# Exploring a minibinder's interface with a Stenotrophomonas DUF695 protein

The target was a DUF695 domain-containing protein from Stenotrophomonas, possibly a single domain of it, and the starting design was an 89-residue minibinder. All structures and binding changes described here were computed, not measured in the lab.

Target sequence: MNPVNAATRVIAELLADDRWAIAHGFQDGCPRILRYRDAISQELGRSEHQHLVLIRWSYPEAEGKEGLPSTTSLDEMSQFEDALLAAVERPLADVLVSAVTGQGQRIWALYVRSPTAFSEKFRDVHAPGDGYPIEVGIWMDPDWGYFFNEILGAID

Starting design: MIFKLYIHLFLEDGEEVIFVADISDARLYERLAIRLLQAGLIVVVRNPDEVPKDRYKPLSREEVRKELKRIFREELSPEEVAEALEKIR

Predicted complex (target, then binder):
Amino acid sequence: MNPVNAATRVIAELLADDRWAIAHGFQDGCPRILRYRDAISQELGRSEHQHLVLIRWSYPEAEGKEGLPSTTSLDEMSQFEDALLAAVERPLADVLVSAVTGQGQRIWALYVRSPTAFSEKFRDVHAPGDGYPIEVGIWMDPDWGYFFNEILGAID
Amino acid sequence: MIFKLYIHLFLEDGEEVIFVADISDARLYERLAIRLLQAGLIVVVRNPDEVPKDRYKPLSREEVRKELKRIFREELSPEEVAEALEKIR
Repeated sequence: MNPVNAATRVIAELLADDRWAIAHGFQDGCPRILRYRDAISQELGRSEHQHLVLIRWSYPEAEGKEGLPSTTSLDEMSQFEDALLAAVERPLADVLVSAVTGQGQRIWALYVRSPTAFSEKFRDVHAPGDGYPIEVGIWMDPDWGYFFNEILGAID
Repeated sequence: MIFKLYIHLFLEDGEEVIFVADISDARLYERLAIRLLQAGLIVVVRNPDEVPKDRYKPLSREEVRKELKRIFREELSPEEVAEALEKIR
């Protein structure tokens, strides 16, 4: 018998639910589009996903287009995102939580189980020298502070 | 899942129109919102007063209809386009 109330949601349920939301904003007077998982709450059991991965894609600004990507860049980023999820979300249960677009860049945020495993699979998506305009950073973020403070904080 | 894309239009005659399109998923919504903003059409934000209106020139109703039709035809099925355009006068 389990006497503890297990009201905590688990990562597998979050991934299966796959619920997303859109928020619009402005940063320095430029439009900014936030796409994020809106089923994430403080009750989510996330102790196995303590590393934040930020992937920044620097797209050329479209002329007169408010720092937003061209359709060519949108297509490339969409194909990249599909490959990313196939490489790390489905097989590793690493979790994409947000994608923020504006001011010449799109930033994907993931919480991952193992930086080493992520990096090994990510090389199948992006090899050095393949010409994608990305930079990747990995940090400890066990409380998911980036998501709750930077992403959700920007929506209000 | 249905997302409601709100398009807030500032027309040359000073009229404001809010147009709503139903979008099937978040990634399609994101793409459409970006393309509409690039075309000079204002996608609704939380507070319209936060939008820097001097960045978006007012458009004639005909220009708005042309750009919406072009973008929607490239991204949506013919049935979805017809449904969306019925909401524009």

The binder laid its first helix across strands and a helix of the target. Along it, Arg27 formed salt bridges with target Glu81 and Asp82, Glu30 with target Arg35 and Arg106, and Arg31 with target Asp75. Binder Tyr29 rested against target Ile22 and His24, and binder Ile34 against target Leu68, Pro69, Leu74 and Thr101. This design served as the first parent sequence, the best so far, from which mutants were made.

## F3Y and R35N

With F3Y and R35N, computed binding stayed about level, so the parent sequence was kept. In the binder's first strand, Tyr3 packed against target Trp20 as phenylalanine had, adding a hydrogen bond to its backbone. The shorter Asn35 only grazed target Thr71, while binder Arg46 gained a salt bridge to target Asp156. Gains and losses may have cancelled.

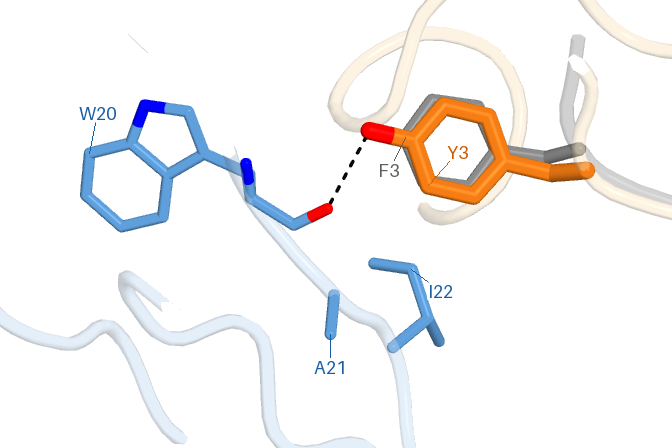
F3Y beside target Trp20, Ala21 and Ile22, with the old side chain in gray, the new one in orange and target residues in blue. In every panel, a dashed line is a polar contact in that particular model; the discussion ignores those that don't recur across predictions.

## R35E and E50D

The R35E and E50D mutant tied with the parent sequence in the prediction and was set aside. Binder Glu35 hydrogen-bonded to target Thr71, where arginine had packed, and loop position 50 made no lasting contact before or after. Tolerating a charge reversal suggested that binder position 35 was undemanding.

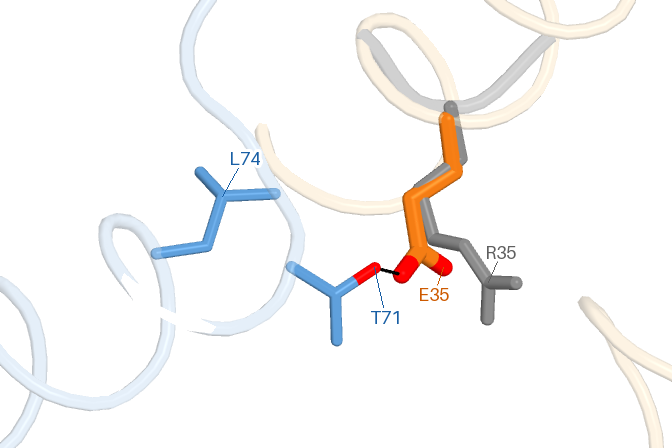
R35E beside target Thr71 and Leu74.

## L37D and E50D

Pairing L37D with E50D left predicted binding essentially unchanged, and neither was kept. Asp37, on the binder's first helix, retained leucine's contact with target Leu68 and added Pro31, while binder Asp50 brushed target Phe26. Binder Arg55 lost its salt bridge to target Glu66, apparently at little net cost.

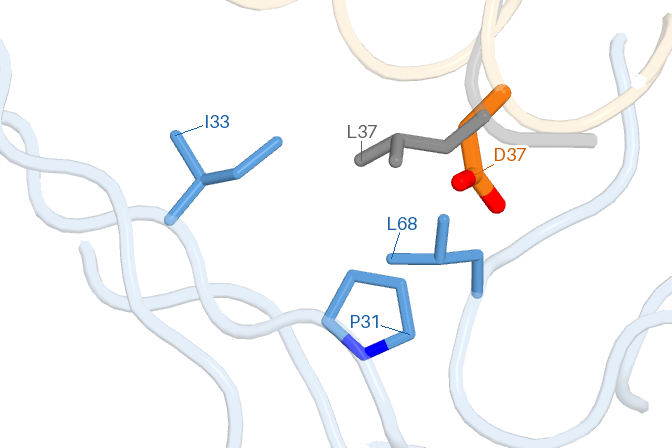
L37D beside target Pro31, Ile33 and Leu68.

## E30Q and R31N

E30Q with R31N sent computed binding sharply down. Binder Gln30 hydrogen-bonded to target Arg35, Thr101 and nearby backbone, and binder Asn31 to target Ser78 and Arg106, but the salt bridges at both positions were gone. Although binder Arg35 took over the pairing with target Asp75, neutral amides seemed poor substitutes on this charged surface.

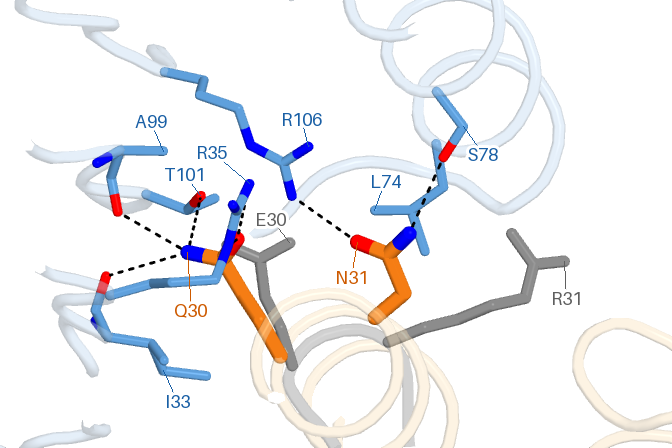
E30Q and R31N among target Ile33, Arg35, Leu74, Ser78 and Arg106.

## E30R and E50H

The mutant carrying E30R and E50H was expected to be a much weaker binder. It could not be placed reliably on the target, so its contacts were unknown. Binder position 50 had made no stable contact, whereas an arginine at 30 would face target Arg35 and Arg106, making repulsion a plausible cause.

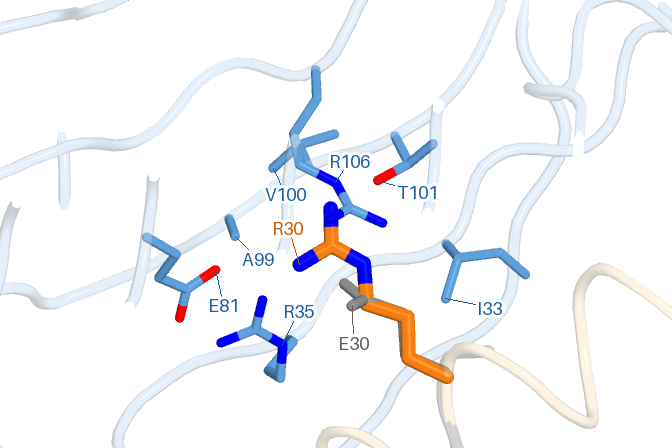
E30R laid onto the parent sequence's pose, near target Arg35, Thr101 and Arg106.

## A26R and R27Y

Together, A26R and R27Y came out far behind in the prediction. Binder Ala26 had fitted against target Ile22 and Arg35; arginine reached target Asp18 but brought positive charge close to that same Arg35. Binder Tyr27 offered only hydrogen bonds to target Glu81 and Asp82 in place of salt bridges, and binder Tyr29 lost target His24. Either change could have been responsible.

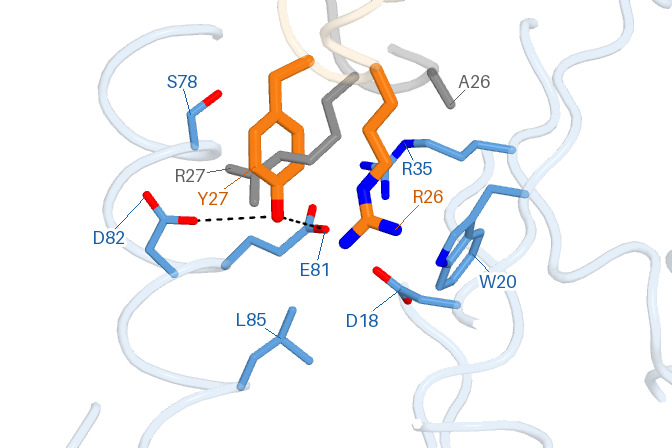
A26R and R27Y near target Asp18, Trp20, Arg35, Glu81 and Asp82.

## V45I and K69A

V45I and K69A were expected neither to help nor to hurt, and the parent sequence stood. In a binder loop, the larger Ile45 packed against target Ile22 and His24, where valine had only skimmed His24. Binder Tyr29 lost its hold on that histidine, however, so one contact may simply have replaced another. Position 69, in the binder's second helix, stayed off the interface.

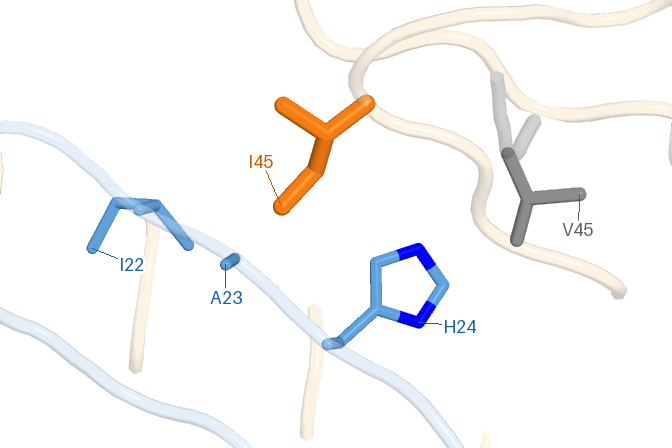
V45I near target Ile22, Ala23 and His24, with the old binder laid onto the new pose.

## A26R and I71L

Computed binding fell steeply with A26R and I71L. No dependable binding arrangement emerged. Ile71, in the binder's second helix, had no regular target contact, so suspicion fell on placing a bulky cation beside target Arg35, though an effect of Leu71 on the fold remained possible.

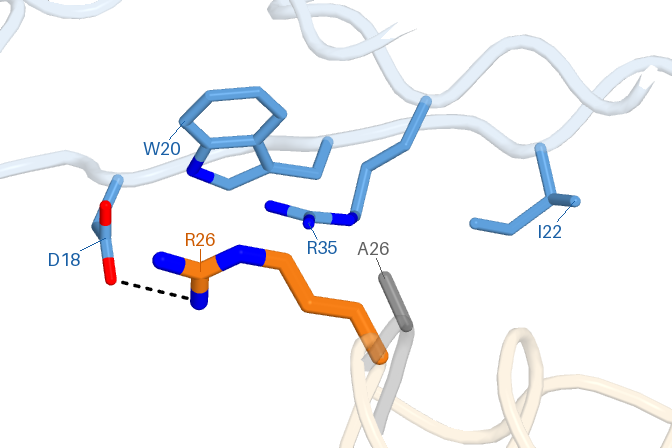
A26R near target Asp18, Trp20, Ile22 and Arg35.

## E30L and R31F

Combining E30L and R31F was expected to hurt greatly. The model found no convincing placement for this mutant. Hydrophobic side chains cannot form the salt bridges these positions had made, and might have covered target Arg35, Arg106 and Asp75 without balancing their charges.

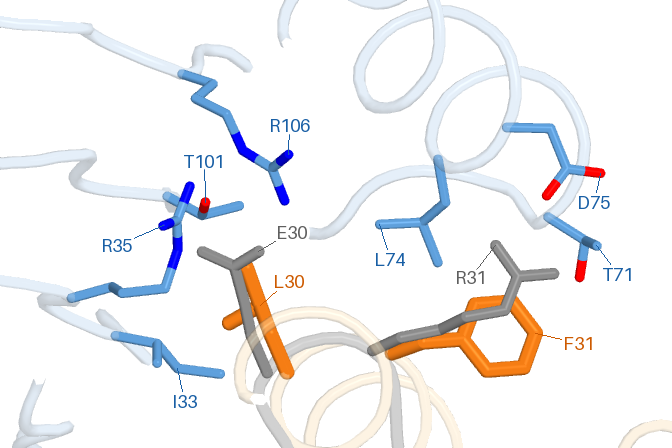
E30L and R31F near target Arg35, Leu74, Asp75 and Arg106.

## R27E and V43Q

R27E with V43Q made for a far weaker predicted binder. Binder Glu27 still hydrogen-bonded to target Ser78, but now set a negative charge beside target Glu81 and Asp82, probably turning attraction into repulsion. Gln43, in a binder loop, also gave up valine's packing against target His24, which may have added to the loss.

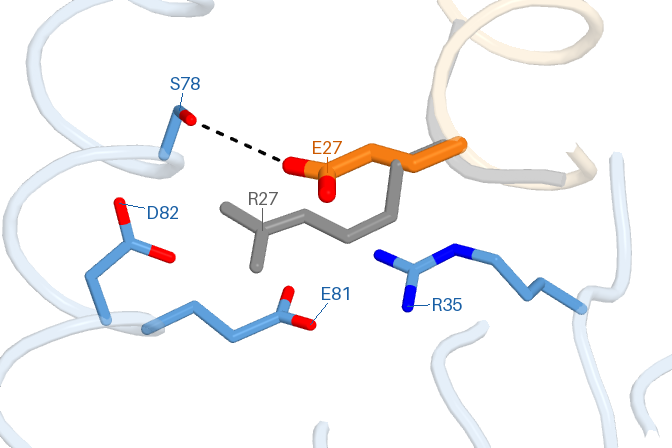
R27E near target Arg35, Ser78, Glu81 and Asp82.

## E30S and R55K

With E30S and R55K, computed binding went down, though less severely than with the earlier changes at position 30. The small, neutral binder Ser30 scarcely reached target Arg35 and Arg106. In a binder loop, Lys55 kept a hydrogen bond to the backbone of target Gly29 but lost the salt bridge to Glu66. That bridge had disappeared before without a net penalty, pointing to Ser30 as the likelier cause.

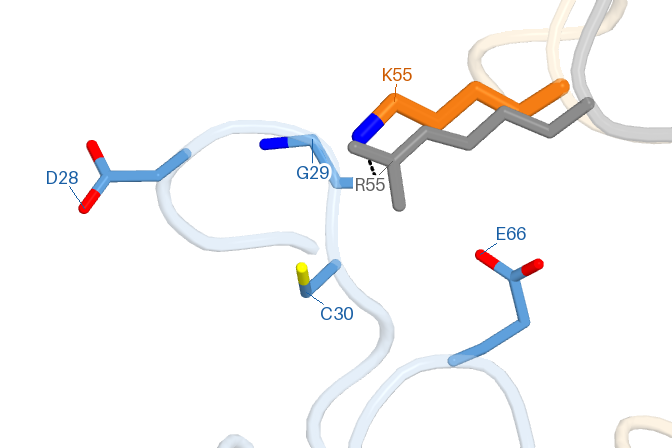
R55K near target Gly29, Cys30 and Glu66.

## E30D and R35V

The E30D and R35V mutant finished well behind in the prediction, by a wide margin. Binder Asp30 kept both salt bridges, yet no longer packed against target Arg35. Binder Val35 made only glancing contact with target Thr71 and Leu74, and binder Tyr29 lost target His24. Aspartate's shorter reach may have shifted the helix, but both new residues also suit helices less well, so the cause remained open.

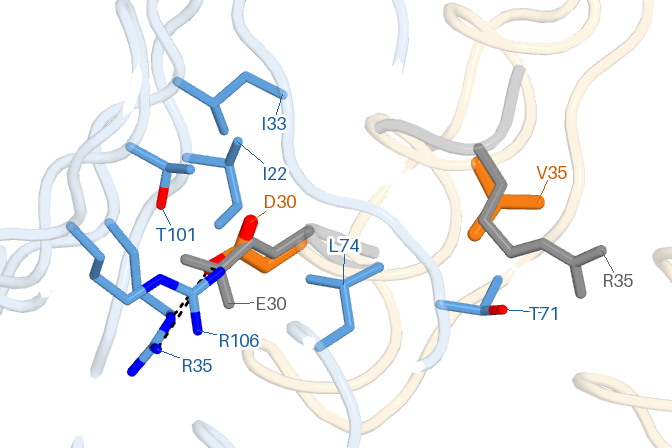
E30D and R35V near target Arg35, Thr71, Leu74 and Arg106.

## E12D and V17P

With E12D and V17P, computed binding went up, and this mutant became the parent sequence. Neither binder position, 12 in a loop or 17 in the second strand, held a contact with the target before or after. Elsewhere, binder Val44 gained a backbone hydrogen bond to target His24, and binder Pro52 packed against target Gly29. A subtle reshaping of the binder was possible, but the contacts did not reveal how either change acted.

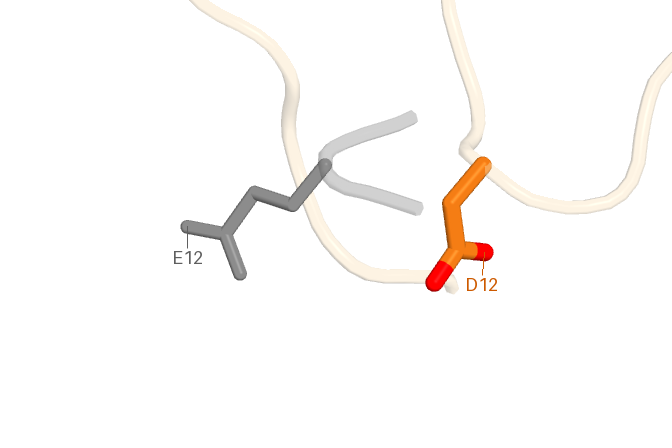
E12D, with the old binder laid onto the new pose and no target residue close enough to be drawn.

## V44T and V45S

V44T and V45S drew level with the new parent sequence in the prediction and were not adopted. In this binder loop, Thr44 lost the backbone hydrogen bond to target His24, Ser45 lost valine's packing against target Phe26, and Arg46 lost a hydrogen bond to target Ile155. These losses did not explain the unchanged outcome, though the loop may have contributed little.

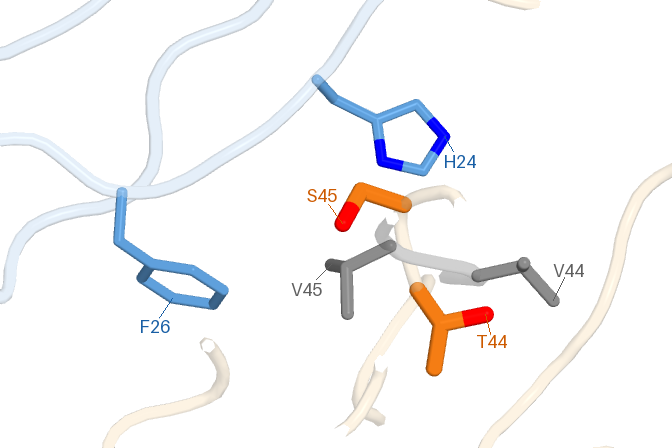
V44T and V45S near target His24 and Phe26.

## F3Y and Q38A

F3Y with Q38A came out ahead in the prediction, and both changes were carried forward. Binder Tyr3 again hydrogen-bonded to the backbone of target Trp20, while giving up packing against Ala21 and Ile22. Binder Gln38 had packed against target Lys65 and Leu68 and hydrogen-bonded to the backbone of Leu68 and Pro69; alanine merely brushed Leu68. Alanine may have stabilized the helix or eased crowding, but neither change could be credited alone, especially as F3Y had earlier been part of a neutral mutant.

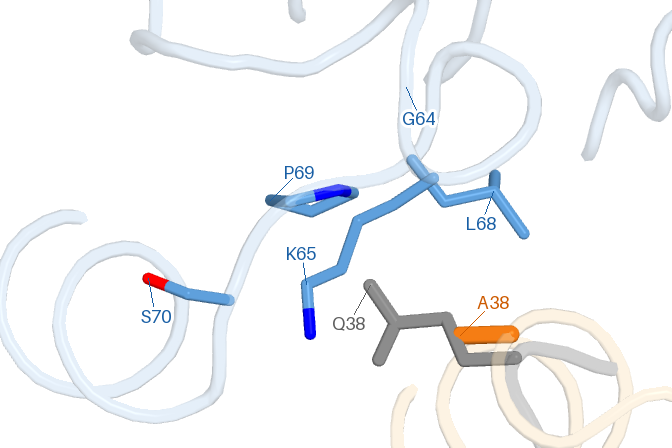
Q38A beside target Lys65, Leu68 and Pro69.

## The resulting design

The best design carried F3Y, E12D, V17P and Q38A. It had a confidently modelled interface and was expected to be a much stronger binder than the starting design.

Final design: MIYKLYIHLFLDDGEEPIFVADISDARLYERLAIRLLAAGLIVVVRNPDEVPKDRYKPLSREEVRKELKRIFREELSPEEVAEALEKIR

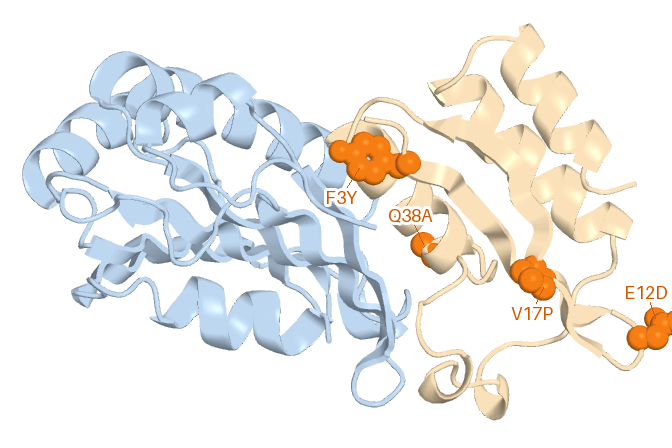
The final complex, with the target in pale blue, the binder in pale orange and side chains that differ from the start as orange spheres.

## What this target wants from a binder

The predictions favored a helix with matched charges: binder Arg27 facing target Glu81 and Asp82, Glu30 facing target Arg35 and Arg106, and Arg31 facing target Asp75. Every mutant that altered one of these fell behind, even with aspartate at 30, although changes were always tested in pairs.

Around these charges, the best model retained hydrophobic Ile34 against the patch around target Leu68 and Leu74, and aromatic Tyr29 against target Ile22 and His24; neither was varied. It also had a small alanine at binder position 38, and tyrosine at 3 against target Trp20. Binder positions 37, 44, 45 and 50 accepted some substitutions, as did 35 with asparagine or glutamate.

The predictions argued against arginine at binder position 26, beside target Arg35, and against neutralizing or reversing the three central charges. They favored preserving that core while varying its surroundings, including positions away from the interface.